# Editing a helical minibinder against ThiS

ThiS is a small bacterial sulfur carrier protein involved in thiamine biosynthesis.

Target sequence: MVVNGKEITGFAGKTVAELLNELKLNQTLVVVEINLEIIPKDHYDIRILQETDKVEIVSVVGGG

The binding site spanned strand residues V31, E33, E56, V58 and S59, loop residues L36 to I39 and V60, and helical residues K41 and D42. It offered hydrophobic side chains alongside several acidic ones. The binder was a helical protein of 83 residues.

Starting sequence: SRRRERRARRLRARAEDVLERLSRRYGVGYPPAFLRRLEALARRVVEEDDEDDVDAAEARVESYAERLLYAAMGIDPLEALQQ

The two are predicted to dock like this:
């Protein structure tokens, strides 16, 4: 599984919410994309990660 | 190739227009990282299907830009359309 361009192991079968918790990220401050599809925030508890997923976590804080 | 690069730039520009229109409509800014995501999608769409339906490709990148902004705002896209 790739997260922000880096390979990470041990998260297949976990939810997006669990991934964010492990990375200590606040899910209200990010947008999660899997395989170029935006994941709605109310799906973070349901979306199961797969070993082949390409995940992008984008901070919505820090505009300019 | 140059043809794919031009198509990707057009798709990205259309998605950027959607982001900008929604940003102005709702008074919400967005980080530069969003533009990098639009670029990545536009390139992927062109790479996946070079000669497919142009209207479908435009709809895909525009829908993605809408979902990106709404997700950042925490607004359900269906609720936003009903307002």
């Amino acid at each position: 599984m790739v997260v922000n361009g880096k390979e990470i192991t041990g998260f297949a079968g976990k939810t997006v919410a669990e991934l964010l918790n492990e990375l200590k990220l606040n899910q209200t401050l990010v947008v999660v994309e899997i395989n170029l599809e935006i994941i709605p925030k109310d799906h973070y508890d349901i979306r199961i990660l797969q070993e082949t997923d390409k995940v992008e976590i984008v901070s919505v804080v820090g505009g300019g | 190739s140059r043809r794919r690069e031009r198509r990707a730039r057009r798709l990205r520009a259309r998605a950027e227009d959607v982001l900008e229109r929604l940003s102005r409509r709702y008074g919400v800014g967005y980080p530069p990282a969003f533009l990098r995501r639009l670029e990545a999608l536009a390139r992927r769409v062109v790479e996946e299907d070079d000669e497919d339906d142009v209207d479908a490709a435009e709809a895909r990148v525009e829908s993605y830009a809408e979902r990106l902004l709404y997700a950042a705002m925490g607004i359900d896209p269906l609720e936003a359309l009903q307002q």

In the starting model, binder P31 and F34 lay against target V60, with F34 also reaching V58. Along helix 2, binder R37 paired with target E33 and E56, while binder L41 and R44 met target L36. On helix 3, binder Y64, R67 and L68 gathered around target I38, and binder A71 and A72 touched target V31 and V60, respectively.

All structures and outcomes described here were computed rather than measured. Each design was made from, and compared with, the best one so far, called the working design.

## Design 1: A71K

The predicted effect of A71K on binding was strongly negative. Binder A71, on helix 3, had rested against target V31, and with lysine there the complex could not be modelled reliably. A long, charged side chain probably fitted poorly where a methyl group had met a hydrophobic surface. The starting sequence remained the working design.

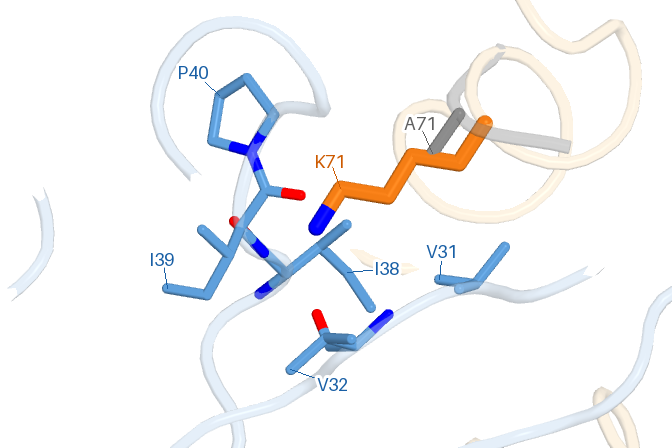
A71K laid onto the earlier pose, with the old side chain gray, the new one orange, and target residues including V31 and I38 blue. Here and below, any dashes link polar atoms that lie close in one sampled model; the text follows the consensus of the predictions, so the two can differ.

## Design 2: A40V

Modelled in complex with the target, the A40V variant was seemingly a stronger binder. Binder A40, on helix 2, had made no consistent target contact, whereas valine just reached target L36. Its extra methyl groups may have extended the hydrophobic surface, although so light a contact was only a partial explanation. A40V was carried forward.

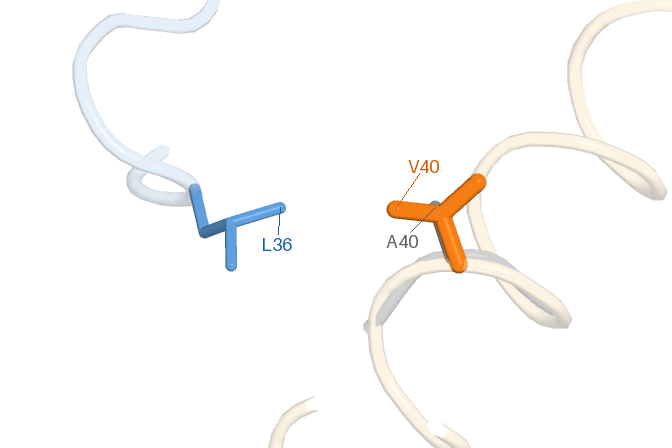
A40V beside target L36.

## Design 3: L41I/R67V

Predicted binding strength for L41I/R67V was far lower than for the working design. Binder L41 had contacted target L36, and binder R67 had lain against target I38, but the variant had no dependable placement. Both new residues branch at the beta carbon, which helices tend to disfavor, and valine lacks arginine's reach. Either edit could have been responsible, and neither was kept.

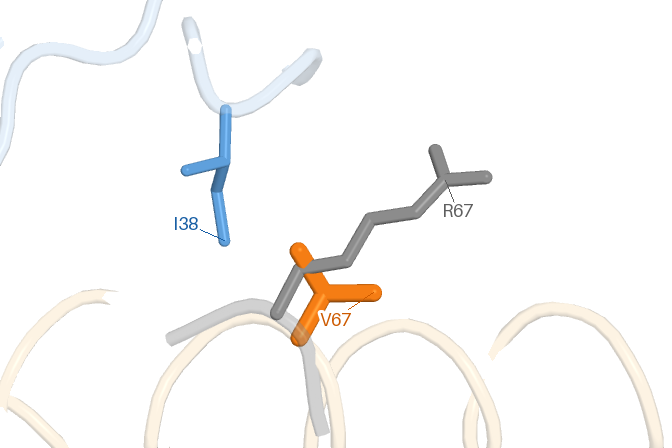
R67V beside target I38.

## Design 4: R37A

R37A had a large negative effect on computed binding. Binder R37 had formed salt bridges with target E33 and E56 while lying against E56 and V58. Alanine offered neither the charge nor the length, which probably explained why no convincing complex emerged. Arginine was retained.

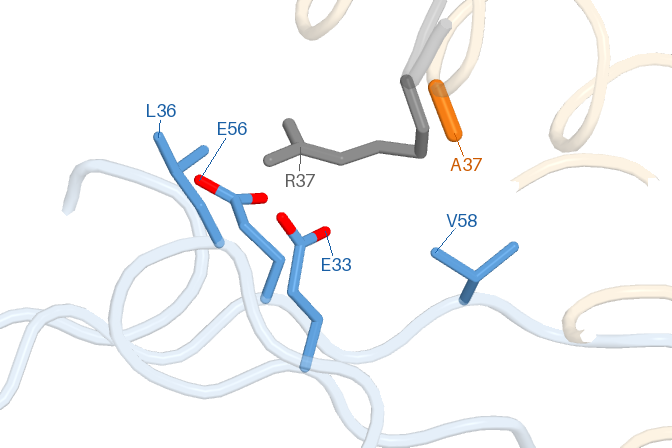
R37A with target E33, L36, E56 and V58.

## Design 5: Y64K

The modelled Y64K variant appeared to be a weaker binder. Binder Y64 had hydrogen-bonded to target E33 and packed against E33 and I38. Lysine made a salt bridge with E33, hydrogen-bonded to the target backbone at L36 and still touched I38. Elsewhere, binder R67 lost contact with I38, binder R37 gained packing against E33, and binder D76 no longer sat near target D42.

The new polar contacts apparently did not make up for the broad surface of an aromatic ring. The edit was dropped.

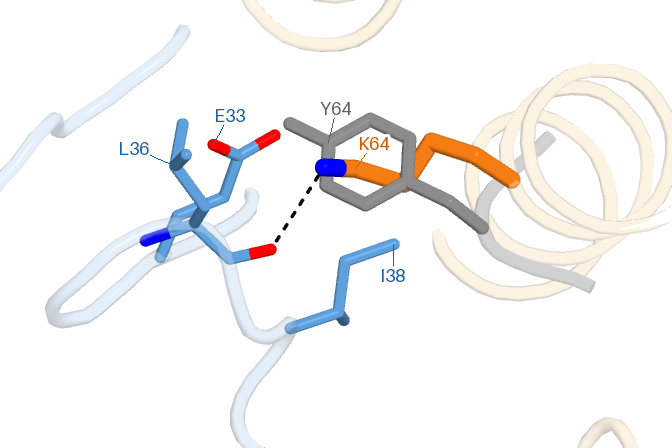
Y64K with target E33, L36 and I38.

## Design 6: Y64I/L68A

Binding for Y64I/L68A was predicted to be much weaker than for the working design. Both original helix 3 residues had covered target I38, and the tyrosine had also bonded to target E33. The variant found no reliable pose, plausibly because the smaller side chains left too little surface against I38. Their separate effects were unresolved, and both edits were discarded.

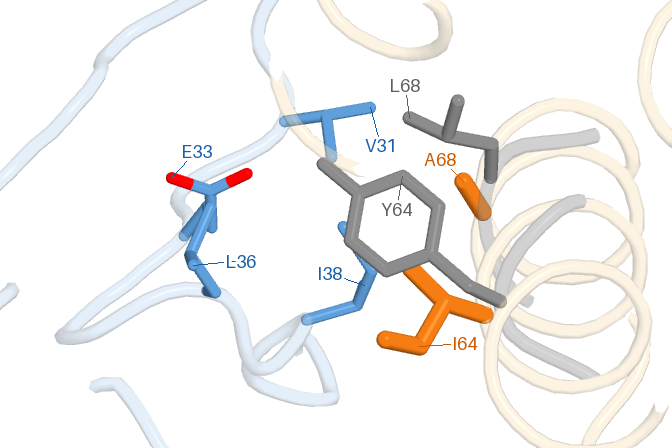
Y64I/L68A laid onto the earlier pose, with target V31, E33, L36 and I38.

## Design 7: R37Y/R44W

The computed effect of R37Y/R44W on binding was sharply negative. Binder R37 had paired with target E33 and E56, and binder R44 had leaned on target L36. With bulky aromatics at both helix 2 positions, the binder's placement became uncertain. Lost charge pairing was a likely cause, given R37A, but tryptophan may also have contributed. Both arginines stayed.

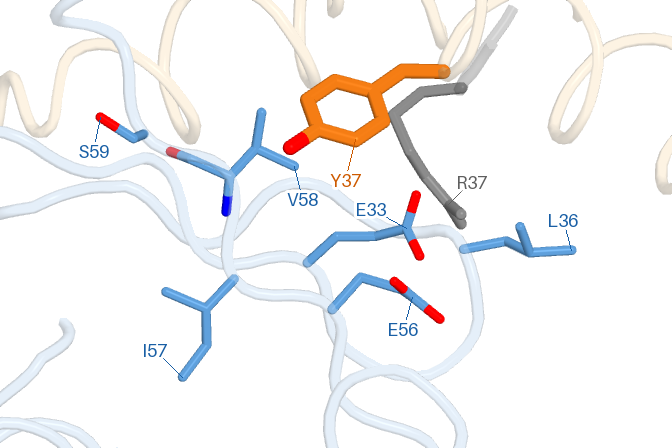
R37Y laid onto the earlier pose, near target residues including E33, E56 and V58.

## Design 8: L41V

In the modelled complex, L41V seemed a weaker binder. Leucine on helix 2 had packed against target L36, whereas valine only grazed L36 and E33. A shorter side chain, branched close to the backbone, probably suited this position less well despite being hydrophobic. The same residue that had helped at binder position 40 was thus rejected one place along.

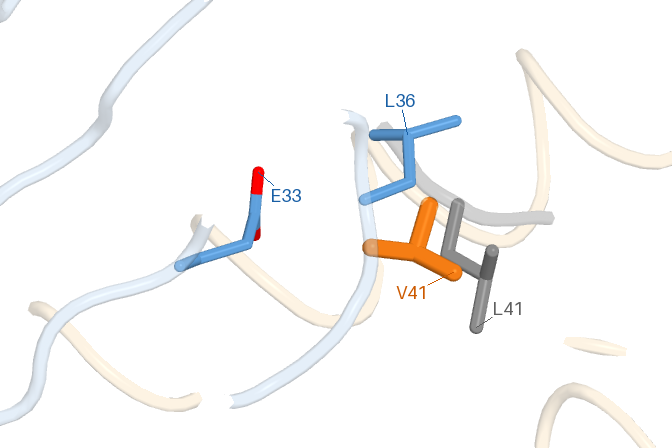
L41V with target E33 and L36.

## Design 9: L68M

Predicted binding strength for L68M was higher than for the working design. Both leucine and methionine at this helix 3 position lay against target I38, so the contacts alone did not explain the gain. The flexible, unbranched methionine may have followed the target's surface more closely. L68M joined A40V in the working design.

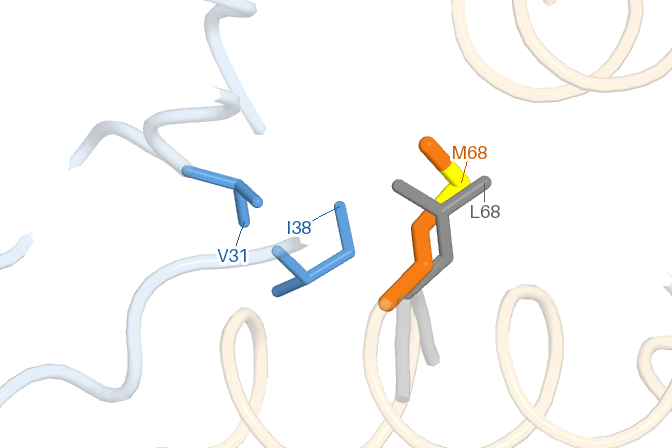
L68M with target V31 and I38.

## Design 10: Y64F/A72M

Y64F/A72M had a positive effect on predicted binding. Binder F64 gave up the hydrogen bond to target E33 but preserved the ring's packing, which by then involved E33, L36 and I38. Binder M72 met target V60, as alanine had, and the backbone of binder A71 gained a hydrogen bond to target K41.

The tyrosine hydroxyl therefore seemed dispensable in this setting, and methionine may have covered V60 more fully. Neither edit could be credited alone, and both were carried forward.

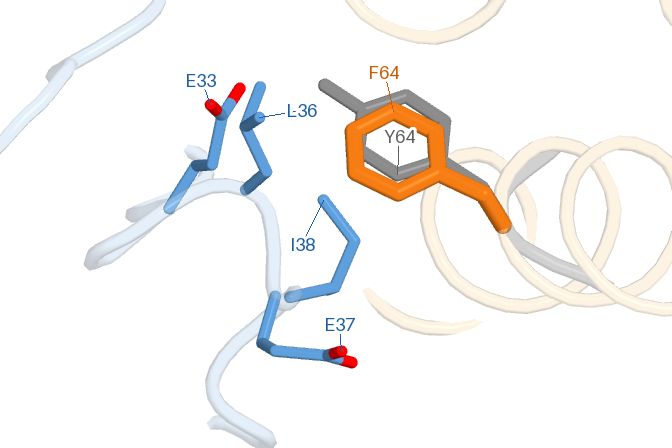
Y64F with target E33, L36, E37 and I38.

## Design 11: R37K

Modelled with the target, R37K appeared to be a far weaker binder. Although lysine preserved the positive charge, no trustworthy pose replaced the one in which arginine bridged target E33 and E56. Together with R37A, this suggested that the site needed the reach and broad hydrogen-bonding group of arginine as well as its charge. The edit was rejected.

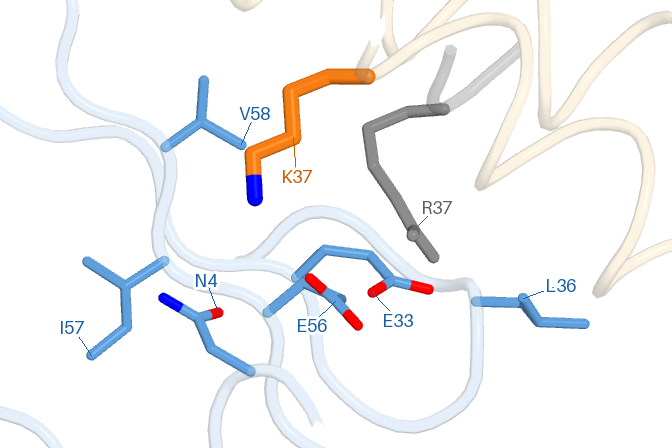
R37K among target residues including E33, E56 and V58.

## Design 12: D49H/D76T

Computed binding for D49H/D76T was stronger than for the working design. Both edits lay in binder loops, and position 49 had no persistent target contact before or after. Binder D76 had sat near the similarly charged target D42, which threonine only brushed.

Relief of that repulsion was a plausible explanation, although D76T was not tested alone. Both edits were kept, despite the loss of the hydrogen bond between binder A71 and target K41.

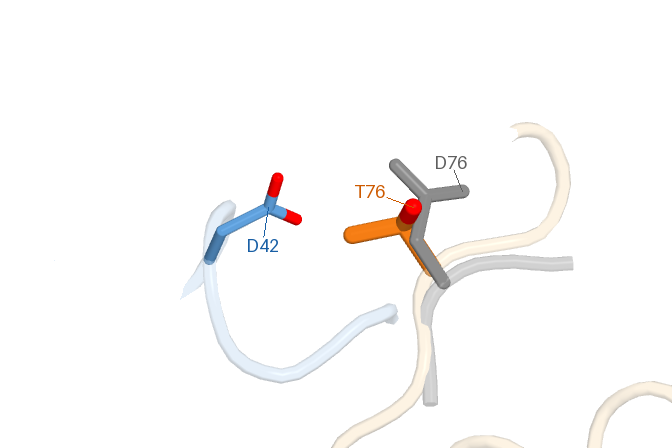
D76T beside target D42.

## Design 13: F34D/M72V

The predicted effect of F34D/M72V on binding was strongly negative. Binder F34, on helix 2, had covered target V31, V58 and V60, with binder M72 also meeting V60. The variant could not be placed with confidence. Burying aspartate against valines would be costly, and shortening residue 72 may have added to the loss. Neither edit was retained.

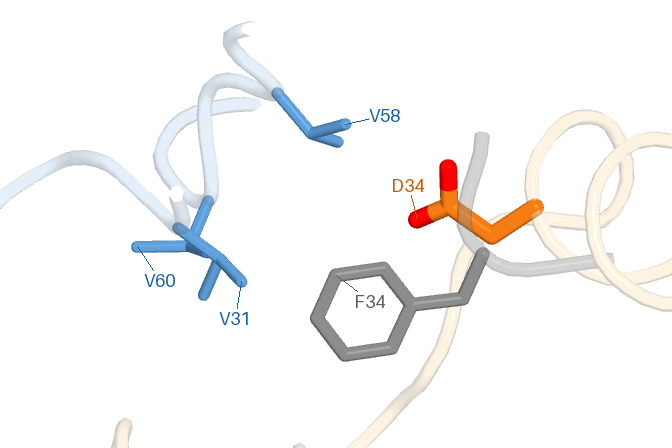
F34D laid onto the earlier pose, with target V31, V58 and V60.

## Design 14: R2L/L41K

The modelled R2L/L41K variant seemed about as good a binder as the working design. Position 2, on helix 1, made no steady target contact with either residue. Binder L41 by then only skimmed target L36, whereas lysine hydrogen-bonded to that residue's backbone and formed a salt bridge with target E37. Binder R37 and V40 gained packing against target E33 and L36, respectively, but binder R60 lost its hydrogen bond to the L36 backbone.

These changes may have cancelled out, and position 41 apparently did not require a hydrophobic residue. The edits were not carried forward.

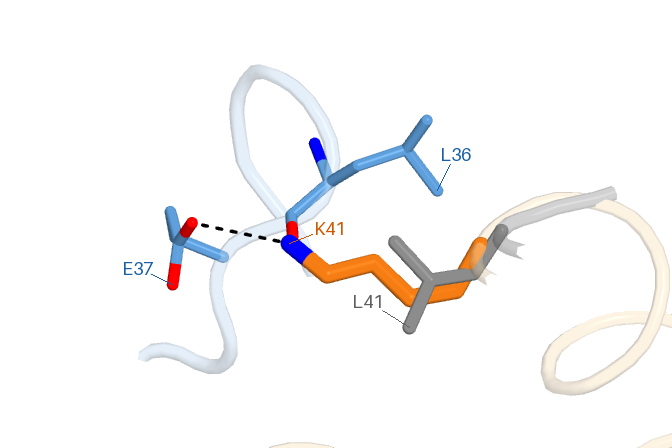
L41K with target L36 and E37.

## Design 15: R44Y

Predicted binding strength for R44Y fell far below that of the working design. Binder R44 had lain against target L36, and tyrosine left the complex without a well-defined pose. A rigid ring may have fitted poorly, or the positive charge may have mattered near an acidic site. The contacts did not settle the question, and arginine stayed.

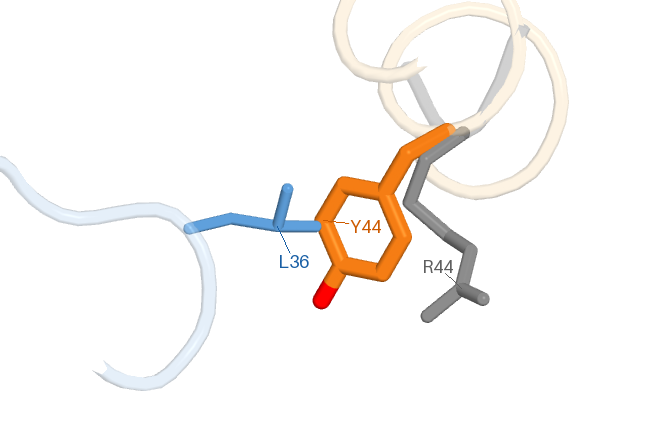
R44Y laid onto the earlier pose, beside target L36.

## Design 16: P32D/D53E

The effect of P32D/D53E on computed binding was essentially neutral. Neither binder position 32, at the start of helix 2, nor loop position 53 engaged the target consistently before or after, which probably accounted for the tolerance. Binder P31 lost its contact with target V60 at no evident net cost. The working design was unchanged.

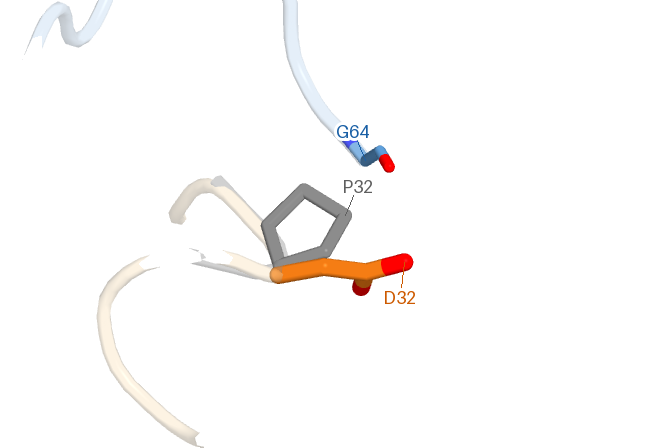
P32D with target G64.

## The final design

The best design combined A40V/D49H/Y64F/L68M/A72M/D76T. It had a confidently modelled interface and was predicted to bind far better than the starting sequence.

Final sequence: SRRRERRARRLRARAEDVLERLSRRYGVGYPPAFLRRLEVLARRVVEEHDEDDVDAAEARVESFAERMLYAMMGITPLEALQQ

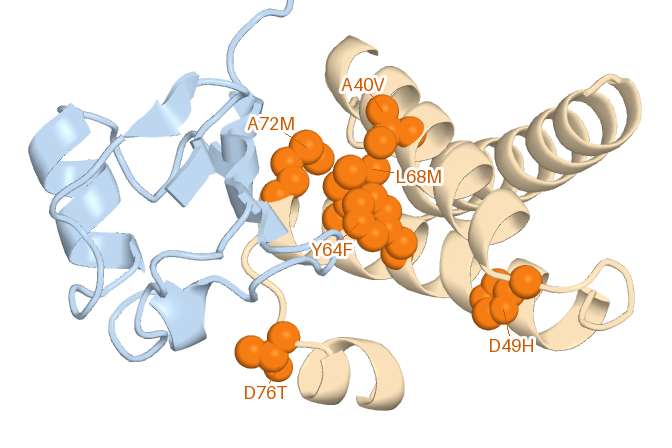
The final complex, with the target pale blue, the binder pale orange and the side chains that differ from the start as orange spheres.

## What ThiS wanted from a binder

The predictions favored hydrophobic coverage around a specific charge pairing. Arginine at binder position 37, facing target E33 and E56, was the clearest requirement, since even lysine could not replace it. The target's valine patch was covered by aromatic F34, small A71 and flexible M72. Around target I38, the predictions favored an aromatic ring at binder position 64 and methionine at 68, accompanied by R67. Near target L36, they favored valine at binder position 40, arginine at 44 and a longer side chain than valine at 41, while binder R60 bonded to the target backbone. A neutral residue at 76 may have helped by avoiding repulsion from target D42.

The predictions argued against replacing binder R37 or R44, putting lysine at 64 or 71, or using valine at 41. Paired edits also cautioned, less directly, against charge at 34 and against shrinking the side chains around target I38.